# Fitting a nanobody to the helices of a liverwort globin

An exposed valine sits on one helix of our target, and the starting nanobody surrounds it with leucine and aromatic side chains. The target is a globin domain-containing protein from Marchantiales. Every structure and binding outcome here is a computational prediction, and none comes from an assay.

Target: MAASTFTKEQSQLVIESWQMVKKDSATHSVTFFAKIFEIAPGAKALFSFLKDSDIPFDKNPKLKAHALTVFRLTGDSACMLGEKGAIDALHPKLKELGKKHVGYGVIAAHFDVVKAALLSTIESLLPEDWPAEKKVATCGAWSQAYDELAGVMINEMQAIRDAEKAPAAEEAPEAPAAESKALP

Starting nanobody: ELQLVESGGGLVQAGGSLTVSCAASGFTISSFNMGWSRQAPGKERELVAAINVFGSTKYADTVKGRFTISRDNAKNTLYLQMNSLKPEDTAMYYCAALFFRGGFGSGLRNAYWGQGTQVTVSG

Backbone model:
Amino acid sequence: MAASTFTKEQSQLVIESWQMVKKDSATHSVTFFAKIFEIAPGAKALFSFLKDSDIPFDKNPKLKAHALTVFRLTGDSACMLGEKGAIDALHPKLKELGKKHVGYGVIAAHFDVVKAALLSTIESLLPEDWPAEKKVATCGAWSQAYDELAGVMINEMQAIRDAEKAPAAEEAPEAPAAESKALP
Amino acid sequence: ELQLVESGGGLVQAGGSLTVSCAASGFTISSFNMGWSRQAPGKERELVAAINVFGSTKYADTVKGRFTISRDNAKNTLYLQMNSLKPEDTAMYYCAALFFRGGFGSGLRNAYWGQGTQVTVSG
Repeated sequence: MAASTFTKEQSQLVIESWQMVKKDSATHSVTFFAKIFEIAPGAKALFSFLKDSDIPFDKNPKLKAHALTVFRLTGDSACMLGEKGAIDALHPKLKELGKKHVGYGVIAAHFDVVKAALLSTIESLLPEDWPAEKKVATCGAWSQAYDELAGVMINEMQAIRDAEKAPAAEEAPEAPAAESKALP
Repeated sequence: ELQLVESGGGLVQAGGSLTVSCAASGFTISSFNMGWSRQAPGKERELVAAINVFGSTKYADTVKGRFTISRDNAKNTLYLQMNSLKPEDTAMYYCAALFFRGGFGSGLRNAYWGQGTQVTVSG
């Protein structure tokens, strides 16, 4: 495992921006999911409670609760990465989450959509009067934080899939359909 | 330290081709929508090409079909291939990191810029 490149300066930017964002995390978590669905409209199919409902997703109580949980977990975990030993403390939970997402059929590409939506959400909430350099550095820090968190999950998912393929004969059955369950 | 450094500009004959590049340091271009703008003397800066984080591209009507934006994430470098150049393409070309609020339609207000590279089309 390579040494973390997440700097103290990056950690401070994540913490500063997260403090601003989490003041209304209920609202911003819905914005975050709206951006996911804008980027990948097919992602709505991952949520059975959206398929069975006629109400808009941003009014759906189950979506709102899930969005808040994912958003807060992501931001709080990103803020922890500047602390010595934090990634080690997060590893068991992140590996467990990775295992769950294999079961839902989630693939690495889904994390790219979530990452883009997260960065867009954070950027949209940064003060207009921040220097452009600070805005770029802040979004870069969030990108790095997300990659470290998601990387643990993705590596566990790949290890599980590799173990499942190891006993397979030369001509394995085609994998299940690509449509996947919700991401954390 | 954050930097965008353009290079590859120069003098080219009308109808010719030129590639300009932009090396980024201090941040990862794959995390941003990126773009190229240009400014001729006495004119406003205009965005001519943009590429989003997923690789989808947009172009100004004046360059569509002639210019191609691309990036190499491993080299952290953005490119603009310019073909069928016209004297009207003469300008300083600037690389930009476009914030998600920036780009076509949003103007150039929300961008982080490089220093530019001069392209001169004679002919």

Numbering is sequential along each chain, not by an antibody scheme. All mutations are in the binder, and each variant is compared with its parent, the best design so far.

## 1. p.Phe54Trp

What is the effect of p.Phe54Trp on predicted binding?

Result: Negative, and strongly so. In CDR2, Phe54 rests against target Ile39, Asp112, Val113 and Ala116. With tryptophan there, the binder cannot be placed reliably, perhaps because the larger ring fits this arrangement poorly. We keep the parent.

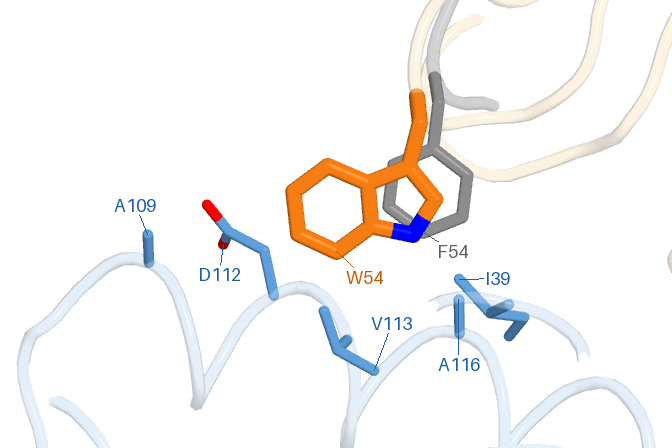
The p.Phe54Trp site, with the old side chain gray, the new one orange, and target residues including Ile39 and Ala116 blue. Dashes in these pictures mark polar contacts in a single prediction; a bond that most other predictions lack is treated as absent in the text.

## 2. p.Val53Met

Would p.Val53Met be preferred over the parent for engaging the target?

Result: No, they are predicted to bind about equally. Val53 in CDR2 only grazes target Ala116, whereas methionine makes fuller contact. Meanwhile, binder Phe100 trades target Ser120 for Ser124. These changes bring no clear gain, so valine stays.

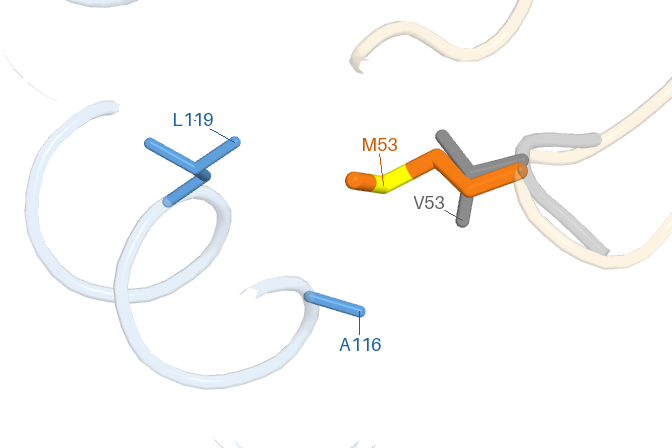
The p.Val53Met site beside target Ala116 and Leu119.

## 3. p.Phe32Tyr/p.Tyr112Asp

Would p.Phe32Tyr/p.Tyr112Asp tighten or loosen the grip?

Result: Loosen it greatly, according to the prediction. Phe32 in CDR1 lies against target Val136 and Cys139, and Tyr112 in CDR3 covers target Ala132, Glu133 and Val136. The variant has no dependable binding geometry and is dropped. Adding a hydroxyl and a charge around a nonpolar patch may be costly, but we cannot apportion the blame.

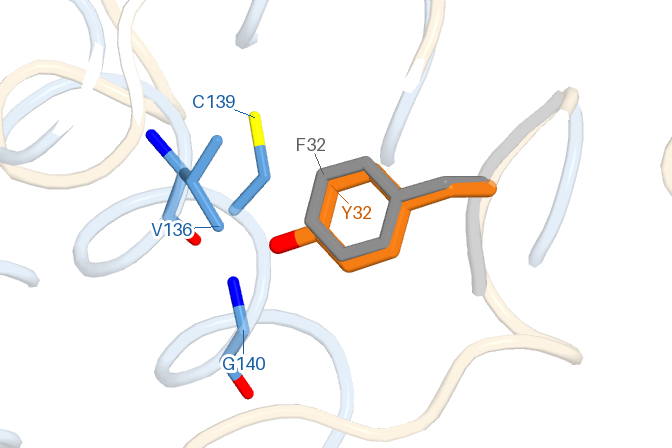
The p.Phe32Tyr site near target Val136, Cys139 and Gly140, with the variant laid onto the parent's pose.

## 4. p.Phe100Trp

True or false: p.Phe100Trp boosts affinity?

Result: False; predicted affinity goes down. Phe100 in CDR3 touches target Ser120, and its backbone hydrogen bonds to target Glu123. The variant's placement is too uncertain to read contacts from, though extra bulk might disturb the loop. Phenylalanine stays.

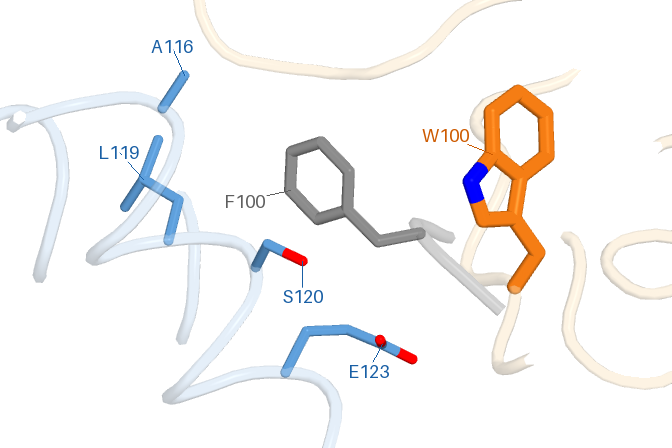
The p.Phe100Trp site with target Ala116, Leu119, Ser120 and Glu123.

## 5. p.Ser31Asp

Does the p.Ser31Asp variant bind more tightly than the parent?

Result: Yes, it is predicted to bind more tightly. Ser31 in CDR1 hydrogen bonds to target Ser143. Aspartate keeps that bond, adds a salt bridge to target Lys115 and meets target Leu119. The charge pairing probably outweighs the contact lost between binder Phe100 and target Ser120. This variant becomes the parent.

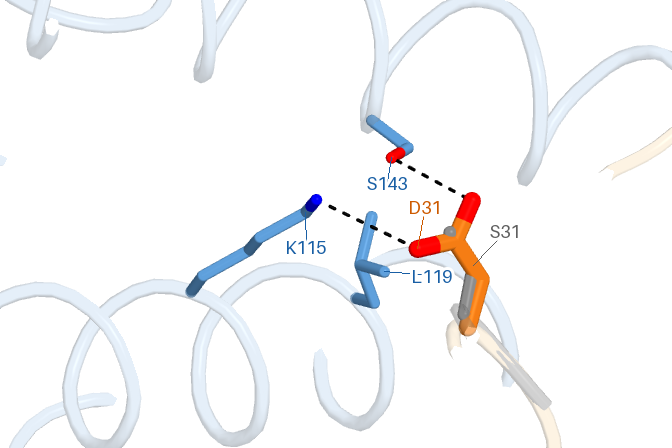
The p.Ser31Asp site with target Lys115, Leu119 and Ser143.

## 6. p.Phe54Trp

With Asp31 in place, does the p.Phe54Trp variant lose affinity?

Result: Yes, computed affinity falls. In this parent, Phe54 contacts target Ile39 and Ala116. Tryptophan also reaches target Asp112 and Val113, but the binder shifts its position. Touching more residues need not mean fitting better, and we keep the parent.

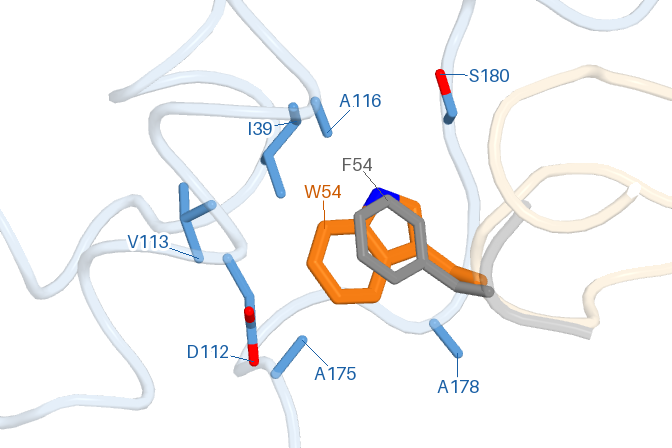
The p.Phe54Trp site with target residues including Ile39, Asp112, Val113 and Ala116.

## 7. p.Phe99Trp

How does p.Phe99Trp affect predicted binding?

Result: Negatively, by a wide margin. Phe99 in CDR3 lies against target Glu123, Lys135 and Val136. Tryptophan keeps the charged neighbors but loses the valine, while binder Phe100 regains target Ser120. The larger ring may sit awkwardly between the helices, although these modest changes hardly explain so large a drop. Phe99 stays.

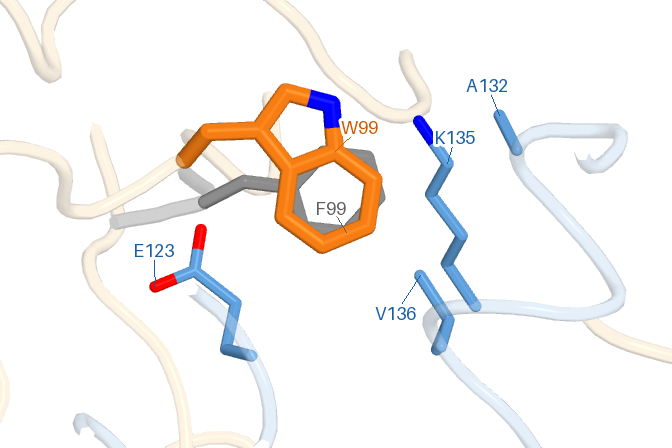
The p.Phe99Trp site with target Glu123, Ala132, Lys135 and Val136.

## 8. p.Val53Ile

Would we prefer p.Val53Ile to the parent?

Result: Yes, it is predicted to bind better. Where valine only brushes target Ala116, isoleucine settles against Ala116, Leu119 and Ser120. Methionine brings no gain in variant 2, albeit on an earlier parent, so a branched shape may matter along with reach. Ile53 is carried forward.

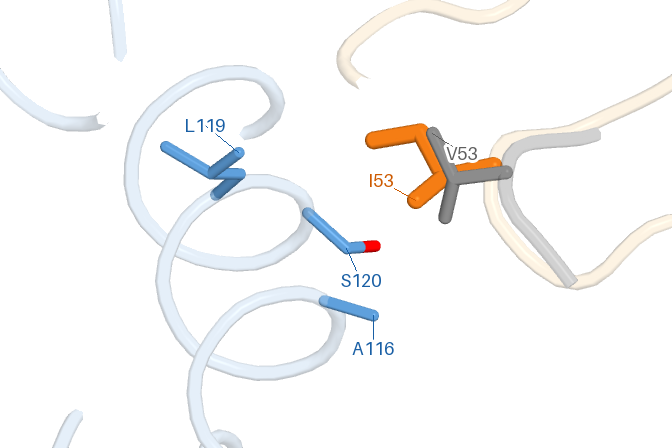
The p.Val53Ile site near target Ala116, Leu119 and Ser120, with the old binder laid onto the new pose.

## 9. p.Phe54Trp

With Ile53 next door, would p.Phe54Trp tighten or loosen the grip?

Result: The modelled grip loosens sharply. Phe54 now contacts target Lys35, Ile39, Ala116 and Ser120, while the tryptophan variant finds no convincing placement. This parent also seems to accommodate the larger ring poorly, so we leave it unchanged.

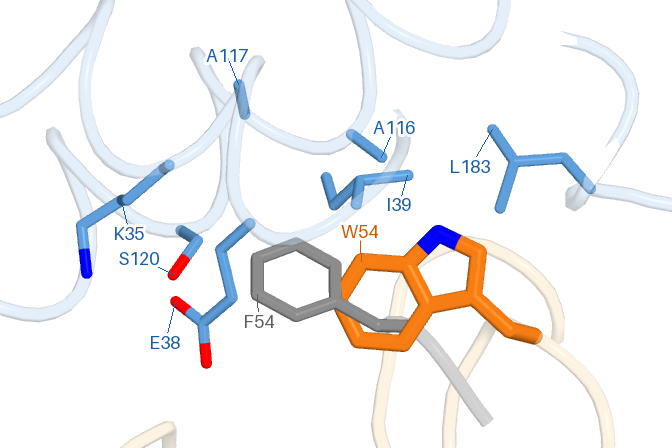
The p.Phe54Trp site with target residues including Lys35, Ile39, Ala116 and Ser120.

## 10. p.Asp31Ser/p.Phe32Tyr

True or false: p.Asp31Ser/p.Phe32Tyr raises affinity?

Result: False; predicted affinity falls steeply. In the parent, Asp31 touches target Leu119 and hydrogen bonds to Ser143, while Phe32 covers target Val136 and Cys139. The variant cannot be positioned with confidence and is discarded. It undoes a helpful mutation and shares Tyr32 with variant 3, which casts suspicion on that hydroxyl without isolating its effect.

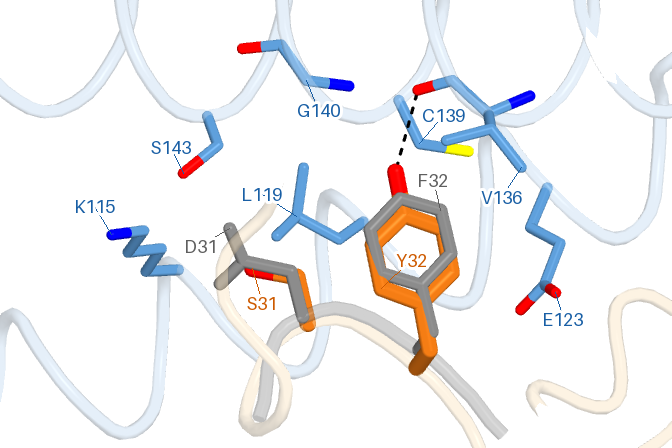
The p.Asp31Ser/p.Phe32Tyr sites with target residues including Lys115, Val136, Cys139 and Ser143.

## 11. p.Phe54Trp/p.Ala97Ile

Does p.Phe54Trp/p.Ala97Ile bind more tightly than the parent?

Result: Yes, computed binding is tighter. Trp54 retains target Ile39 and Ala116 but gives up Lys35 and Ser120. In CDR3, Ala97 scarcely reaches target Val136, whereas isoleucine presses against it. Binder Phe99 and Tyr112 both leave that valine, and Phe99 picks up target Ala132.

Compare variant 9, which differs only in lacking Ile97. Isoleucine evidently helps when Trp54 is present, perhaps by filling space beside the valine, but we cannot tell whether tryptophan adds anything. Both mutations enter the parent.

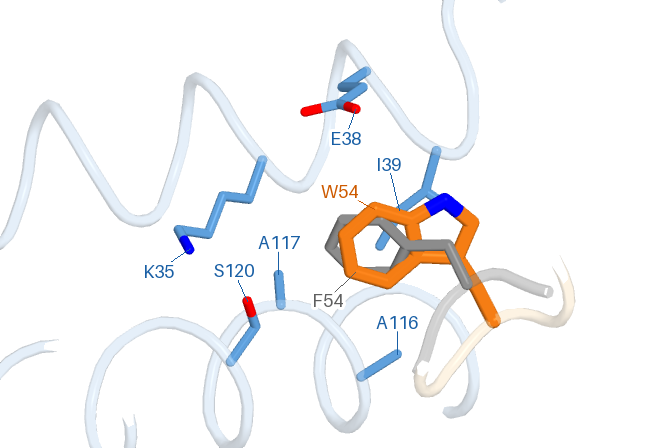
The p.Phe54Trp site with target residues including Lys35, Glu38, Ile39 and Ala116.

## 12. p.Phe100Tyr/p.Tyr112Asn

Does p.Phe100Tyr/p.Tyr112Asn cost the binder affinity?

Result: Yes, predicted affinity is lost. Phe100 now just skims target Glu123; tyrosine makes a backbone hydrogen bond to it and contacts Ser124. Asn112, however, abandons the contacts of Tyr112 with target Ala132 and Glu133. Binder Ile97 also leaves target Val136, and binder Arg101 loses its salt bridge and hydrogen bond to target Glu123. The losses seem to dominate, though neither mutation is tested alone. The parent stands.

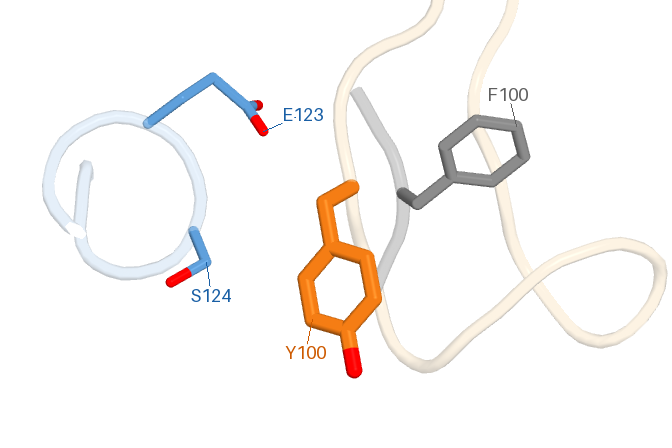
The p.Phe100Tyr site with target Glu123 and Ser124.

## 13. p.Arg101Glu

What verdict describes the effect of p.Arg101Glu on predicted binding?

Result: Negative. Arg101 in CDR3 forms a salt bridge with target Glu123, hydrogen bonds to the target backbone at Glu123 and Leu126, and touches Ser124 and Glu128. Glutamate holds no lasting contact, plausibly because this acidic patch repels it.

Binder Phe99 and Phe100 gain contacts, but binder Ile97, Asn110 and Tyr112 let go of target Val136, Glu128 and Glu133, respectively. Arginine stays, despite the like charge of target Lys135 nearby.

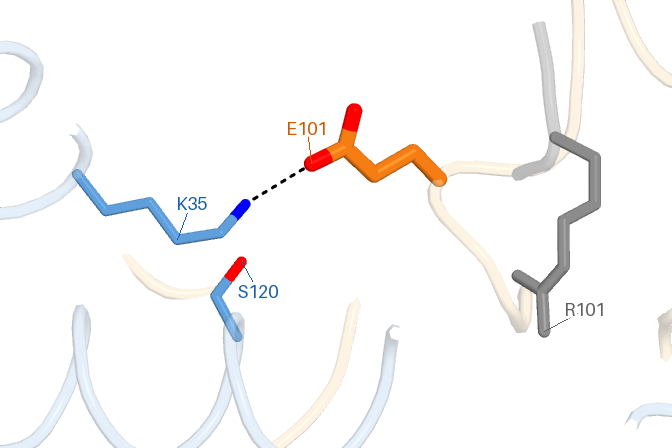
The p.Arg101Glu site with target Lys35 and Ser120, the old binder laid onto the new pose.

## 14. p.Ile97Phe

Would p.Ile97Phe be preferred over the parent?

Result: No, the parent is predicted to bind far better. Both side chains contact target Val136, and binder Phe99 even regains it, so the contacts do not explain the loss. A rigid ring may be too bulky for a space that suits isoleucine. We keep Ile97.

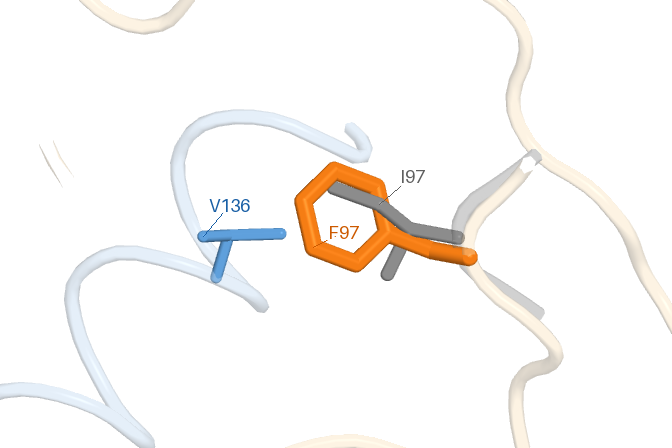
The p.Ile97Phe site beside target Val136.

## 15. p.Arg109His

Would p.Arg109His tighten or loosen the grip?

Result: Neither, likely; predicted binding is about level. Arg109 in CDR3 forms a salt bridge with target Glu128, while histidine makes no persistent contact. That bridge seems to contribute little, as is common for ion pairs exposed to water. The parent is retained.

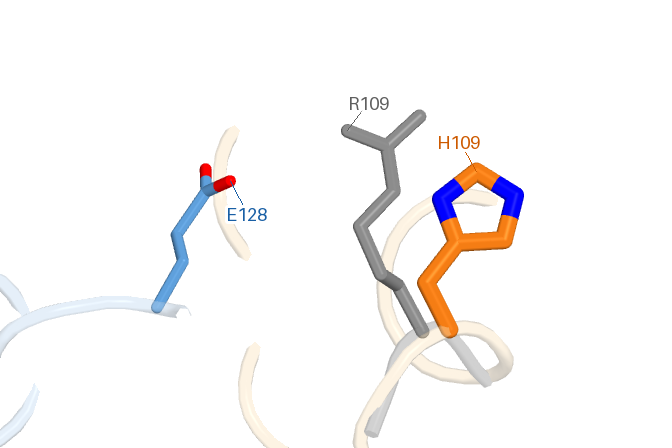
The p.Arg109His site beside target Glu128.

## What does this target want?

The best design is variant 11, which carries p.Ser31Asp/p.Val53Ile/p.Phe54Trp/p.Ala97Ile. It is predicted to bind far better than the start, and its interface is modelled with confidence.

Final nanobody: ELQLVESGGGLVQAGGSLTVSCAASGFTISDFNMGWSRQAPGKERELVAAINIWGSTKYADTVKGRFTISRDNAKNTLYLQMNSLKPEDTAMYYCAILFFRGGFGSGLRNAYWGQGTQVTVSG

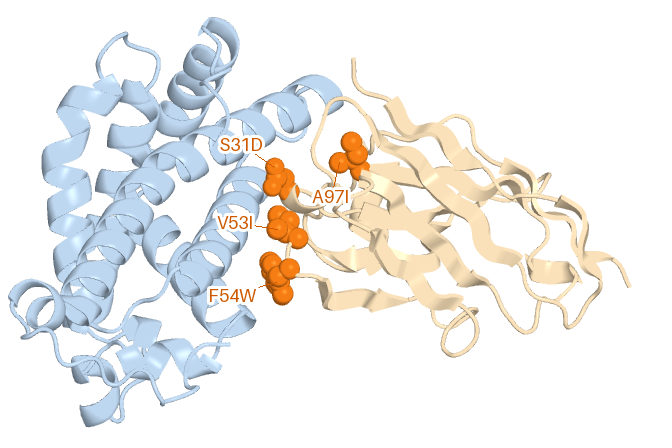
The whole final complex, with the target pale blue, the binder pale orange, and side chains that differ from the start as orange spheres.

The predictions favor nonpolar cover for target Val136, supplied by binder Leu2, Phe27, Phe32 and Ile97, with the binder's Phe99 and Tyr112 rings on neighboring residues. Around target Ala116, they favor isoleucine at binder position 53 beside an aromatic ring at 54, where tryptophan fares well only in company with Ile97.

They also favor matched charges: aspartate at binder position 31 for target Lys115 and Ser143, and arginine at 101 for target Glu123 and the nearby backbone. The charge at binder position 109 appears dispensable.

They argue against tryptophan at binder positions 99 and 100, phenylalanine at 97 and an acid at 101. Tyrosine at 32 and small polar residues at 112 also look unfavorable, though that evidence comes only from paired mutations.